# Designing a minibinder against holo-[acyl-carrier-protein] synthase

The surface covered by the binder was mostly a face of β-strands on holo-[acyl-carrier-protein] synthase from Alphaproteobacteria. It mixed hydrophobic side chains with serines and a threonine, and had charged residues around its edges.

Target sequence: MILGIGTDIVNIDRIGKIYNKFPHRFAHRILSTQEEVIYGQFQNNEQKIRYLAKRFAAKEAFVKALGIGMGDISFRDISILNDARGKPYIKFAKTIEFNMELSISDEHDYAVAFVVLWA

Starting sequence of the 90-residue minibinder: GKRSAERIARIYFSPALAVLFRLRKKIPLEEEEINKFLESLRKGLVELMKELGFSSEEVEKAKKVLEKMIKNFPNLKEEDYEKAEKKASS

Computed backbone of the complex, before any changes:
């Protein structure tokens, strides 16, 4: 039933330092095209940095849950989106035969993501 | 502010529980699957805290907190997790 599990913890200040150094390149490397549209609406650097940190953590967790079975995976092929109630979910560009469950949590210093793949 | 191994364990455990509660609504999870889930949490916390630069002492404190939260898992109610997750998610 459970096919894979992945988790990640990201230091938000560290993401901020990378963002300040490479604000456009870093975001482009992490975000899908659909996420870039959402990201482009943020005007506040703190909002941008936290968005990037959560997406980075979620995508790391997803890749860990997949393991080695899917080959090379670009973070740009993964979209972490929100439904009408604000709940995050994964949209993946490749055809998959499993279900995905995602949760993200964050506080002042860290973003944490947890992913389970199941059938 | 003061960095706390206890805080790391709490924010690490929260999303895992939210996922577990959602999964239990969708599929019957056998005890073996739940144990694999919990073992993955234990290993993951240690690995991630080491990557973040926490000391061995800090890792051990966080592990103790995680074990307490795992022991309390059967006592938690679905609505408690849903409320907390709803506020934390984005």
């Amino acid at each position: 039933m459970i096919l894979g599990i992945g988790t990640d913890i990201v230091n938000i200040d560290r993401i901020g330092k990378i963002y300040n150094k490479f604000p456009h390149r870093f975001a482009h490397r992490i975000l899908s095209t659909q996420e870039e549209v959402i990201y482009g609406q943020f005007q506040n650097n703190e909002q941008k940095i936290r968005y990037l940190a959560k997406r980075f953590a979620a995508k790391e967790a997803f890749v860990k849950a997949l393991g080695i079975g899917m080959g090379d995976i670009s973070f740009r092929d993964i979209s972490i989106l929100n439904d009408a109630r604000g709940k995050p979910y994964i949209k993946f560009a490749k055809t998959i035969e499993f279900n995905m469950e995602l949760s993200i949590s964050d506080e002042h210093d860290y973003a944490v993501a947890f992913v389970v793949l199941w059938a | 502010g003061k960095r706390s191994a206890e805080r790391i364990a709490r924010i690490y455990f929260s999303p895992a529980l939210a996922v577990l509660f959602r999964l239990r609504k969708k599929i019957p999870l056998e005890e073996e699957e739940i144990n694999k889930f919990l073992e993955s949490l234990r290993k993951g916390l240690v690995e991630l805290m080491k990557e973040l630069g926490f000391s061995s002492e800090e890792v051990e404190k966080a592990k103790k907190v995680l074990e307490k939260m795992i022991k309390n898992f059967p006592n938690l109610k679905e609505e408690d997790y849903e409320k907390a997750e709803k506020k934390a998610s984005s």

All structures and binding outcomes described here were computed, and none was measured.

In the starting model, the binder's first helix ran from target D109 and Y110, across V112, F114 and V116, to E101 and W118. Its second helix lay along target I2, I5, T7 and I9, and its tail ended near R55. Each step mutated the parent, meaning the best design so far, and mutations were carried forward only when the variant scored above it.

Step 1. V19Q with A88M scored far below the parent. Binder V19, in the first helix, had nestled among target E101, L102, S103, F114 and V116. Glutamine hydrogen-bonded to the target backbone but lost L102 and S103, while M88 in the tail reached target S105. Placing an amide in a largely hydrophobic site was the likelier cost, although the two mutations were not separated.

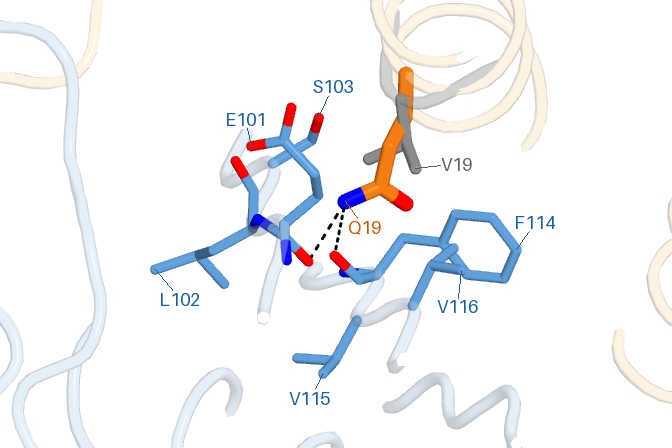
V19Q near target E101, F114 and V116, with the old side chain gray, the new one orange and target residues blue. Each close-up shows one of several predicted models, with close polar atoms joined by dashes; the text follows the consensus of the predictions, so the two can differ.

Step 2. I8L and L29I together scored level with the parent. Leucine at position 8 of the first helix kept target Y110 but lost I9, and isoleucine in the loop between the helices only grazed target I2. Binder R7 and I11 gained contacts with target E107 and S105, respectively, so small gains and losses may have cancelled.

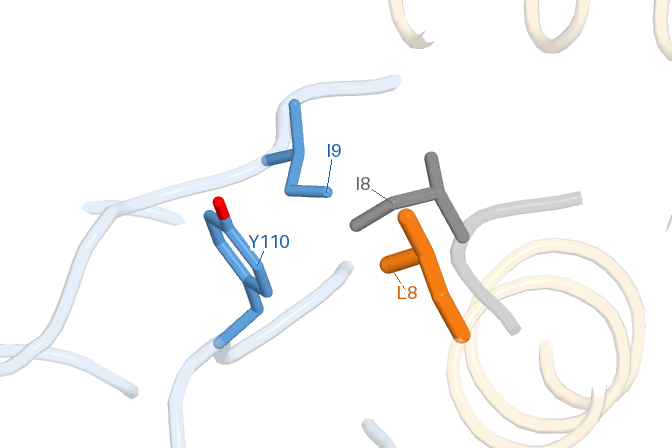
I8L beside target I9 and Y110.

Step 3. The pair R22Y and L52F scored far below the parent. Binder R22, in the first helix, had formed a salt bridge with target E101 and a hydrogen bond to the L102 backbone. Binder L52, in the second, had rested on target I9 and Y110. The variant could not be placed reliably, so lost charge pairing and crowding by the new rings remained only possibilities.

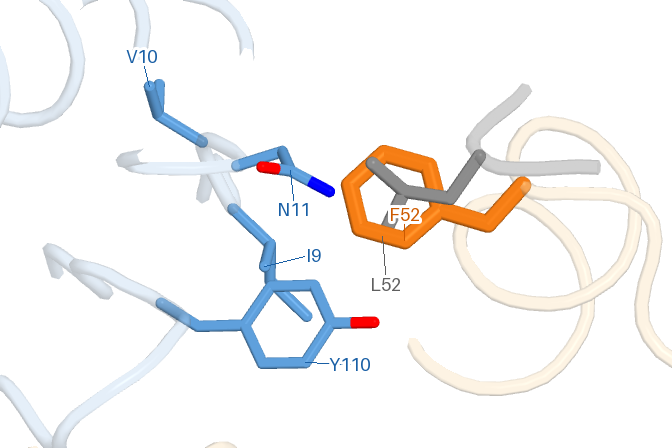
L52F with target I9, N11 and Y110.

Step 4. With S89H, the design scored about the same as the parent. This tail serine had brushed target P88 and I104, and histidine sat just as loosely by G86 and I104. The hydrogen bond from the binder's S90 backbone to target R55 disappeared at no evident cost.

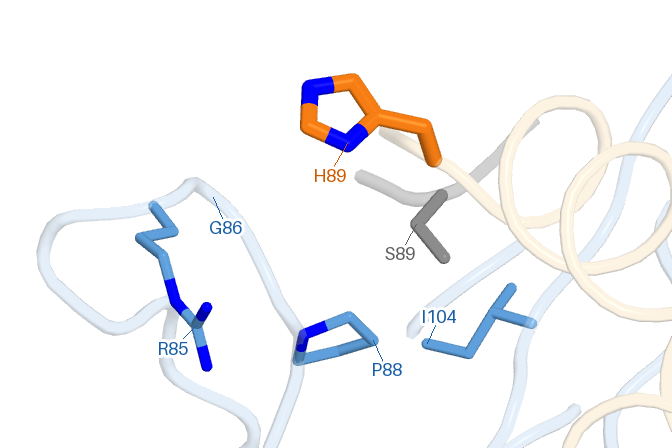
S89H near target G86, P88 and I104.

Step 5. Combining K26R, E33Y and G44L gave a variant that scored far below the parent. Binder K26 had paired with target E101 and lain against W118, and arginine held neither contact despite having the same charge. In the second helix, Y33 lost the hydrogen bond to the target's I2 backbone. Binder L44 reached target T7, but its neighbours S40 and L48 lost contacts along that strand, suggesting that added bulk displaced the helix. No single mutation could be blamed.

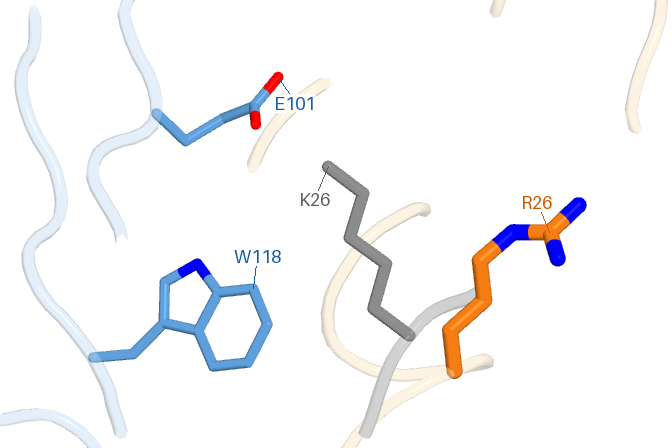
K26R with target E101 and W118.

Step 6. S89M scored on a par with the parent. Methionine settled against target K87, where serine had made only glancing contacts nearby, and binder S90 again lost its bond to target R55. A larger hydrophobic side chain here brought no net predicted benefit.

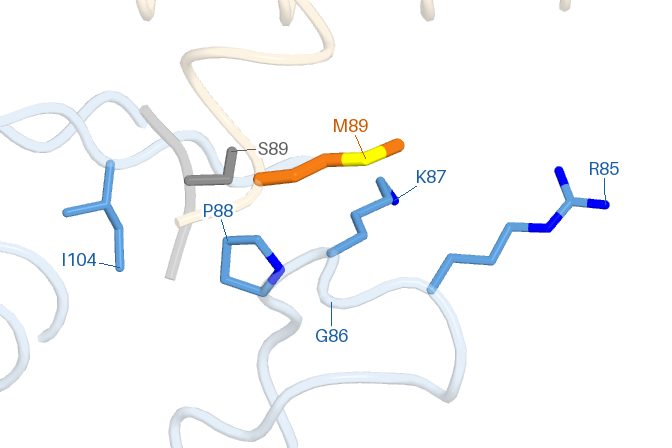
S89M beside target K87, P88 and I104.

Step 7. F37H scored below the parent. From the second helix, phenylalanine had covered target F114 and V116. Histidine met I2 instead, and binder E33, S40 and L48 lost contacts along the target's N-terminal stretch. As a lone mutation, it suggested that this hydrophobic patch preferred a nonpolar ring to a smaller, polar one.

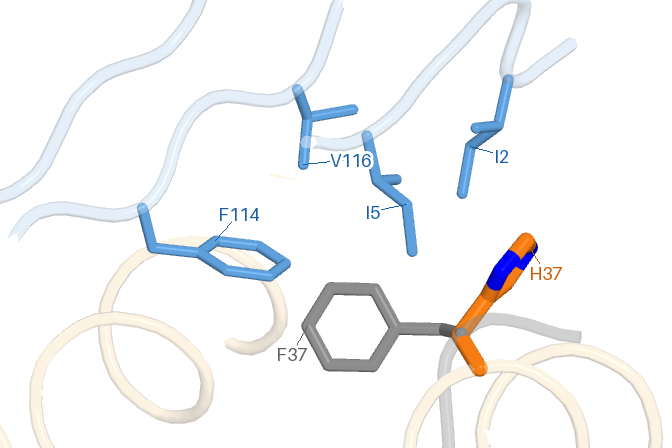
F37H among target I2, I5, F114 and V116.

Step 8. L48N scored far above the parent and was carried forward. This second-helix leucine had lain against target T7, D8 and I9. Asparagine stayed against D8 and I9 while hydrogen-bonding to T7 and the I9 backbone, and binder S89 gained a bond to target D106. An amide can both donate and accept hydrogen bonds, so it probably satisfied polar groups that the similarly sized leucine had merely covered.

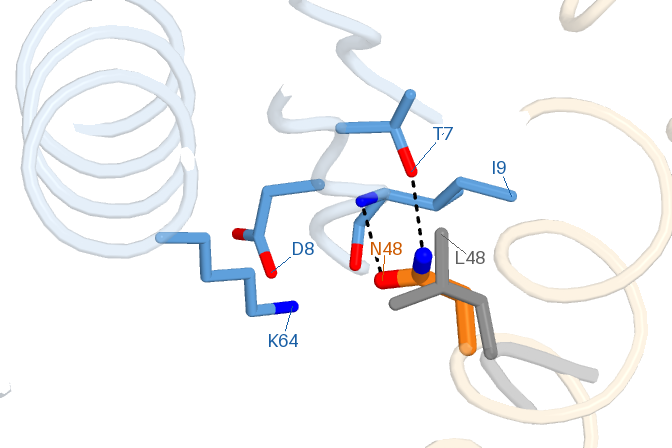
L48N with target T7, D8, I9 and K64.

Step 9. Together, R3E, I8F and Y12F scored below the new parent. All lay in the first helix, where position 3 made no lasting target contact before or after. F8 added contact with target I9, while F12 stayed on T7 and I9 but lacked the hydroxyl that had bonded to T7. Binder I11 also lost target V112, and S89 lost its hydrogen bonds. The contacts did not reveal which change mattered.

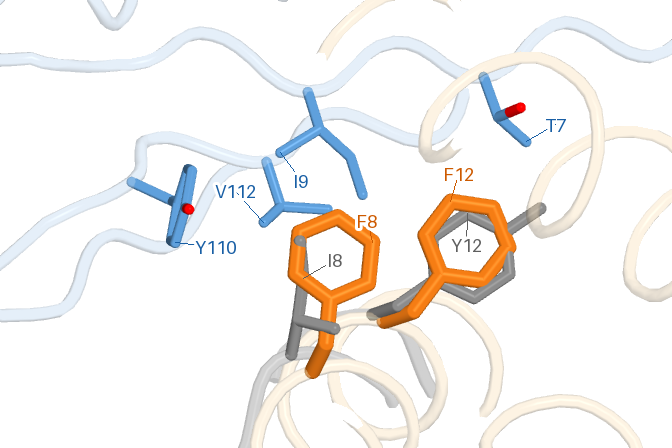
Y12F and I8F near target T7, I9 and Y110.

Step 10. A variant carrying A16V, L23K and L29V scored below the parent. Binder position 16 remained on target F114, but the shorter V29 no longer reached I2. Late in the first helix, K23 traded leucine's contacts with target V116 and W118 for a salt bridge to E101. The new charge pair apparently could not repay the combined loss of hydrophobic contact.

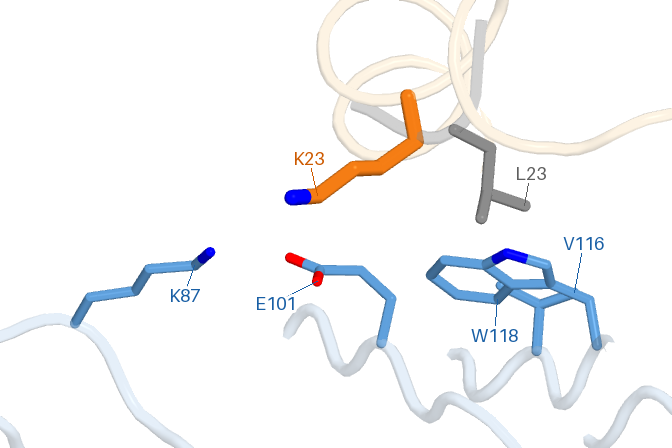
L23K beside target E101, V116 and W118.

Step 11. K36H, L45F and S89A left the design scoring level with the parent. The second-helix positions 36 and 45 only skimmed target I5 and I9, before and after. Alanine at 89 gave up hydrogen bonds to target D106 and the I104 backbone, which suggested that these tail bonds added little to predicted binding.

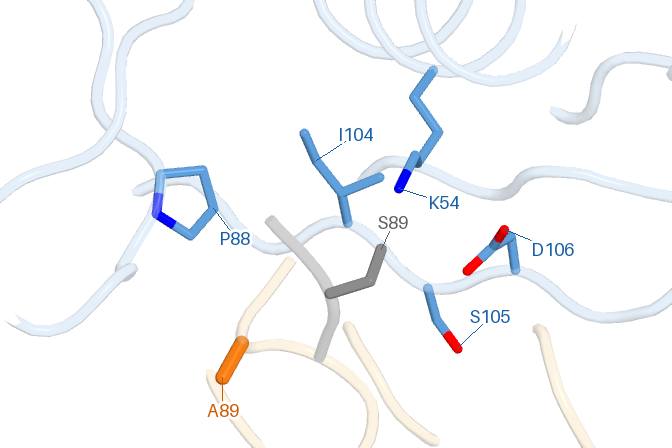
S89A near target P88, I104 and D106.

Step 12. L23I alone scored much like the parent. Isoleucine preserved leucine's contacts with target V116 and W118 and also touched E101. The site seemed to accept different branching when size and hydrophobic character were kept.

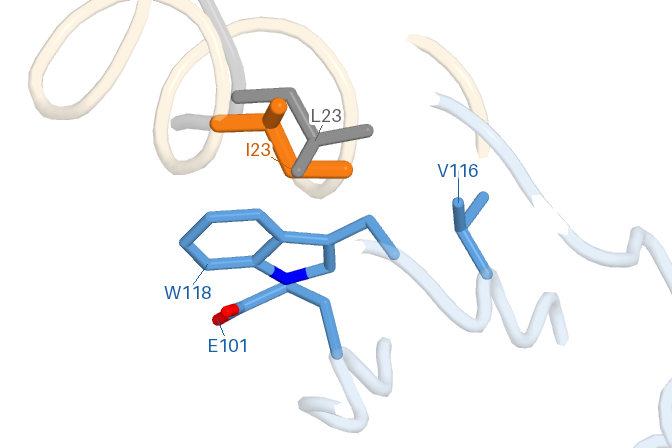
L23I with target E101, V116 and W118.

Step 13. I8L, I11M and P15N scored above the parent, and all three first-helix mutations were kept. L8 added target I9, and M11 extended isoleucine's contacts with E107 and V112 to S105, D106 and Y110. Proline at 15 had rested on target S103, S105 and V112. Asparagine kept those contacts and hydrogen-bonded to both serines and to the backbone from S103 to S105. Proline has no hydrogen to donate, so the amide plausibly suited this polar strand better, though the gain belonged to the group.

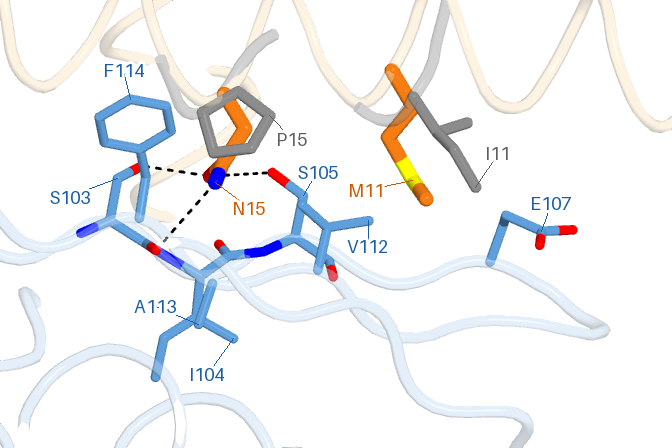
P15N and I11M along target S103, S105, E107 and V112.

Step 14. A18M with E33A scored even with the updated parent. Methionine in the first helix lay against target S103, which alanine had scarcely reached. A33 lost glutamate's hydrogen bond to the target's I2 backbone. Either both changes were minor or they offset each other.

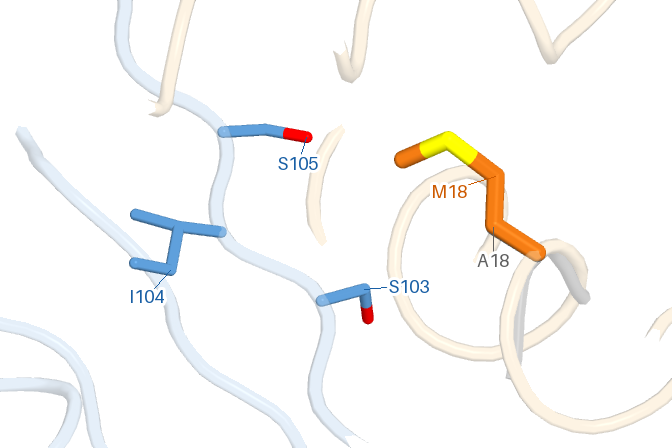
A18M beside target S103, I104 and S105.

Step 15. The combination of S4F, A18Y and L23H scored far below the parent. F4 hardly met target D109, and Y18 leaned on S103. H23 kept target W118 but lost I2 and V116, while binder R7 lost its salt bridge to D109 and R22 its bond to the L102 backbone. Poorer hydrophobic cover at position 23 would fit step 10, but the other two rings may also have contributed.

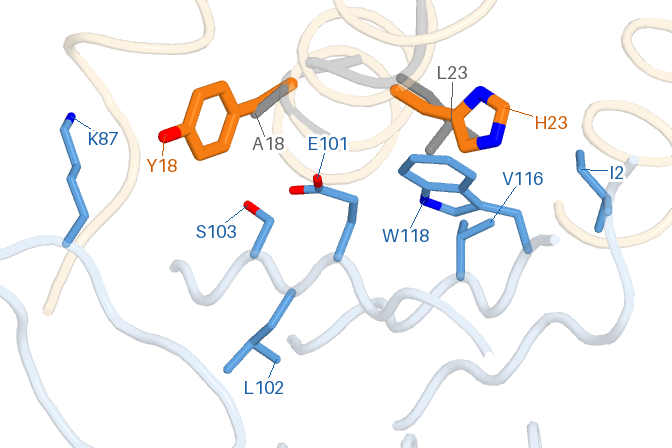
L23H and A18Y near target I2, S103, V116 and W118.

Step 16. A88Q scored no differently from the parent, or nearly so. Alanine had hovered by target S103 to S105, and glutamine made contact with S105 and hydrogen-bonded to it. In a presumably mobile tail, such a bond may do little more than replace one with water.

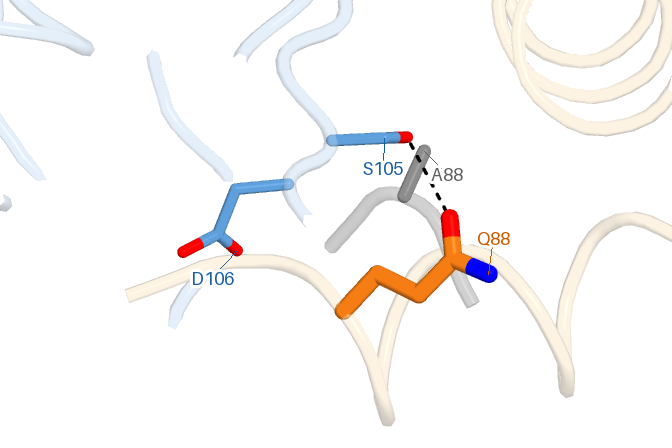
A88Q by target S105 and D106, with the old binder laid onto the new pose.

Step 17. With L8P, L23M and E33P, the design scored far below the parent. P8 lost target I9, M23 exchanged I2 for E101 while keeping V116 and W118, and P33 touched I2 without the former hydrogen bond. Both prolines fell within helices, where a missing backbone NH and a rigid ring can disturb the fold. That was a plausible cause, although methionine's share was unknown.

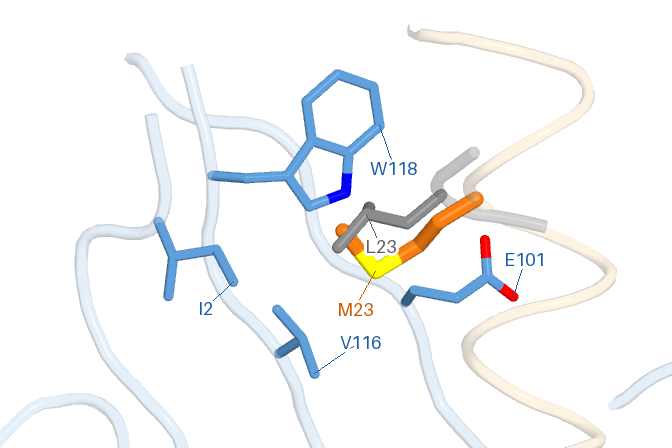
L23M among target I2, E101, V116 and W118.

Step 18. S4M and Y12V scored above the parent and were carried forward. Near the start of the first helix, serine had only brushed target D109 and Y110, whereas methionine lay against both and against E107. The smaller V12 kept target T7 and gave up I9. Binder N48 gained hydrogen bonds to target K64 and the T7 backbone, although R7 lost its salt bridge to D109. Better cover of the target loop, more room beside T7, or both could have produced the gain.

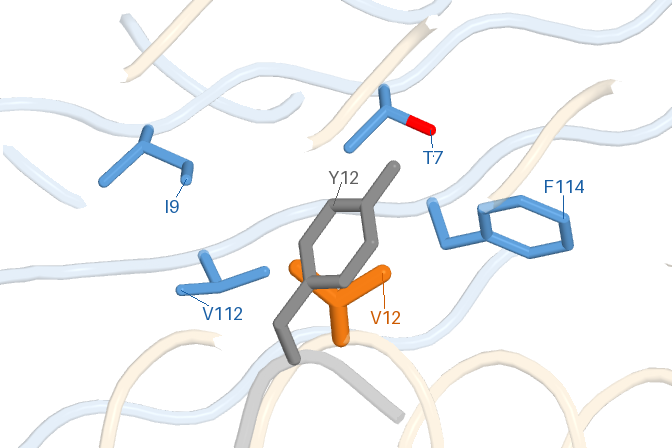
Y12V with target T7, I9, V112 and F114.

Step 19. V12H plus E33Y scored level with that parent. Histidine touched target T7 as valine had, and tyrosine replaced the hydrogen bond to the target's I2 backbone with contacts on M1 and I2. Binder M4 lost target E107 while M11 regained Y110, so contacts seemed to be redistributed without net benefit.

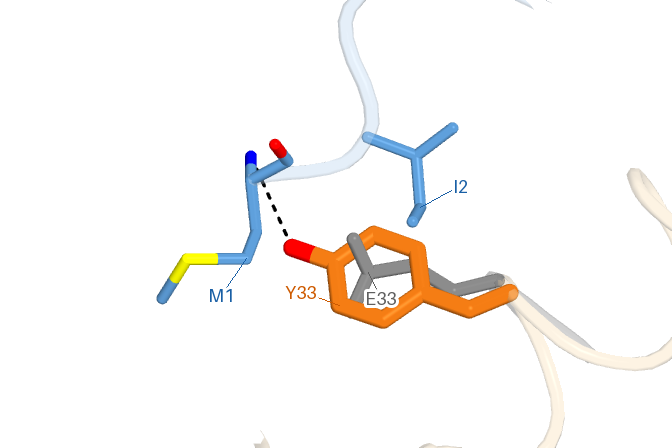
E33Y beside target M1 and I2.

The best design overall came from step 18. It carried S4M, I8L, I11M, Y12V, P15N and L48N, scored far above the starting design, and had a confidently predicted interface.

Final sequence: GKRMAERLARMVFSNALAVLFRLRKKIPLEEEEINKFLESLRKGLVENMKELGFSSEEVEKAKKVLEKMIKNFPNLKEEDYEKAEKKASS

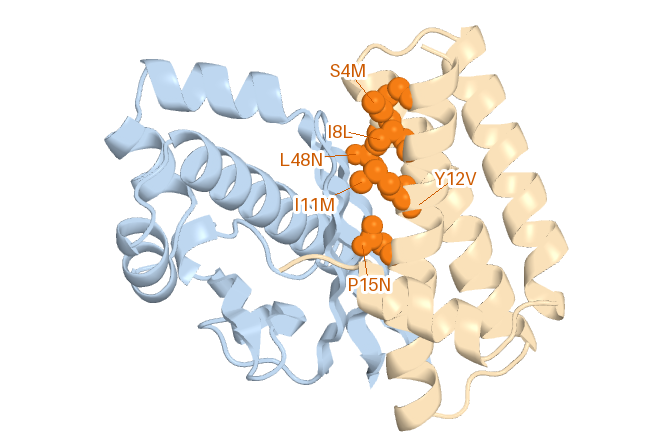
The final complex, with the target pale blue, the binder pale orange and side chains that differ from the start as orange spheres.

The predictions favored a binder that met the target's polar strand segments with short amides. The clearest case was binder N48, which bonded to the backbone of target T7 and I9 and to K64. Binder N15 played a similar part along target S103 to S105, and methionines at 4 and 11 covered the region around target E107, although these three arrived in grouped mutations.

Over target F114, V116 and W118, the predictions favored nonpolar binder side chains: phenylalanine at 37 and, on less direct evidence, valine at 19 and leucine or isoleucine at 23. Binder R22 and K26 flanked that patch with salt bridges to target E101, and variants replacing either scored far lower. Binder positions 88 and 89 were tolerant, and position 33 did not appear to need its hydrogen bond. The changes to avoid, mostly inferred from combined mutations, were polar residues at binder positions 19, 23 and 37, aromatic rings at 22 and 52 together, added bulk at 44, and new prolines in the helices.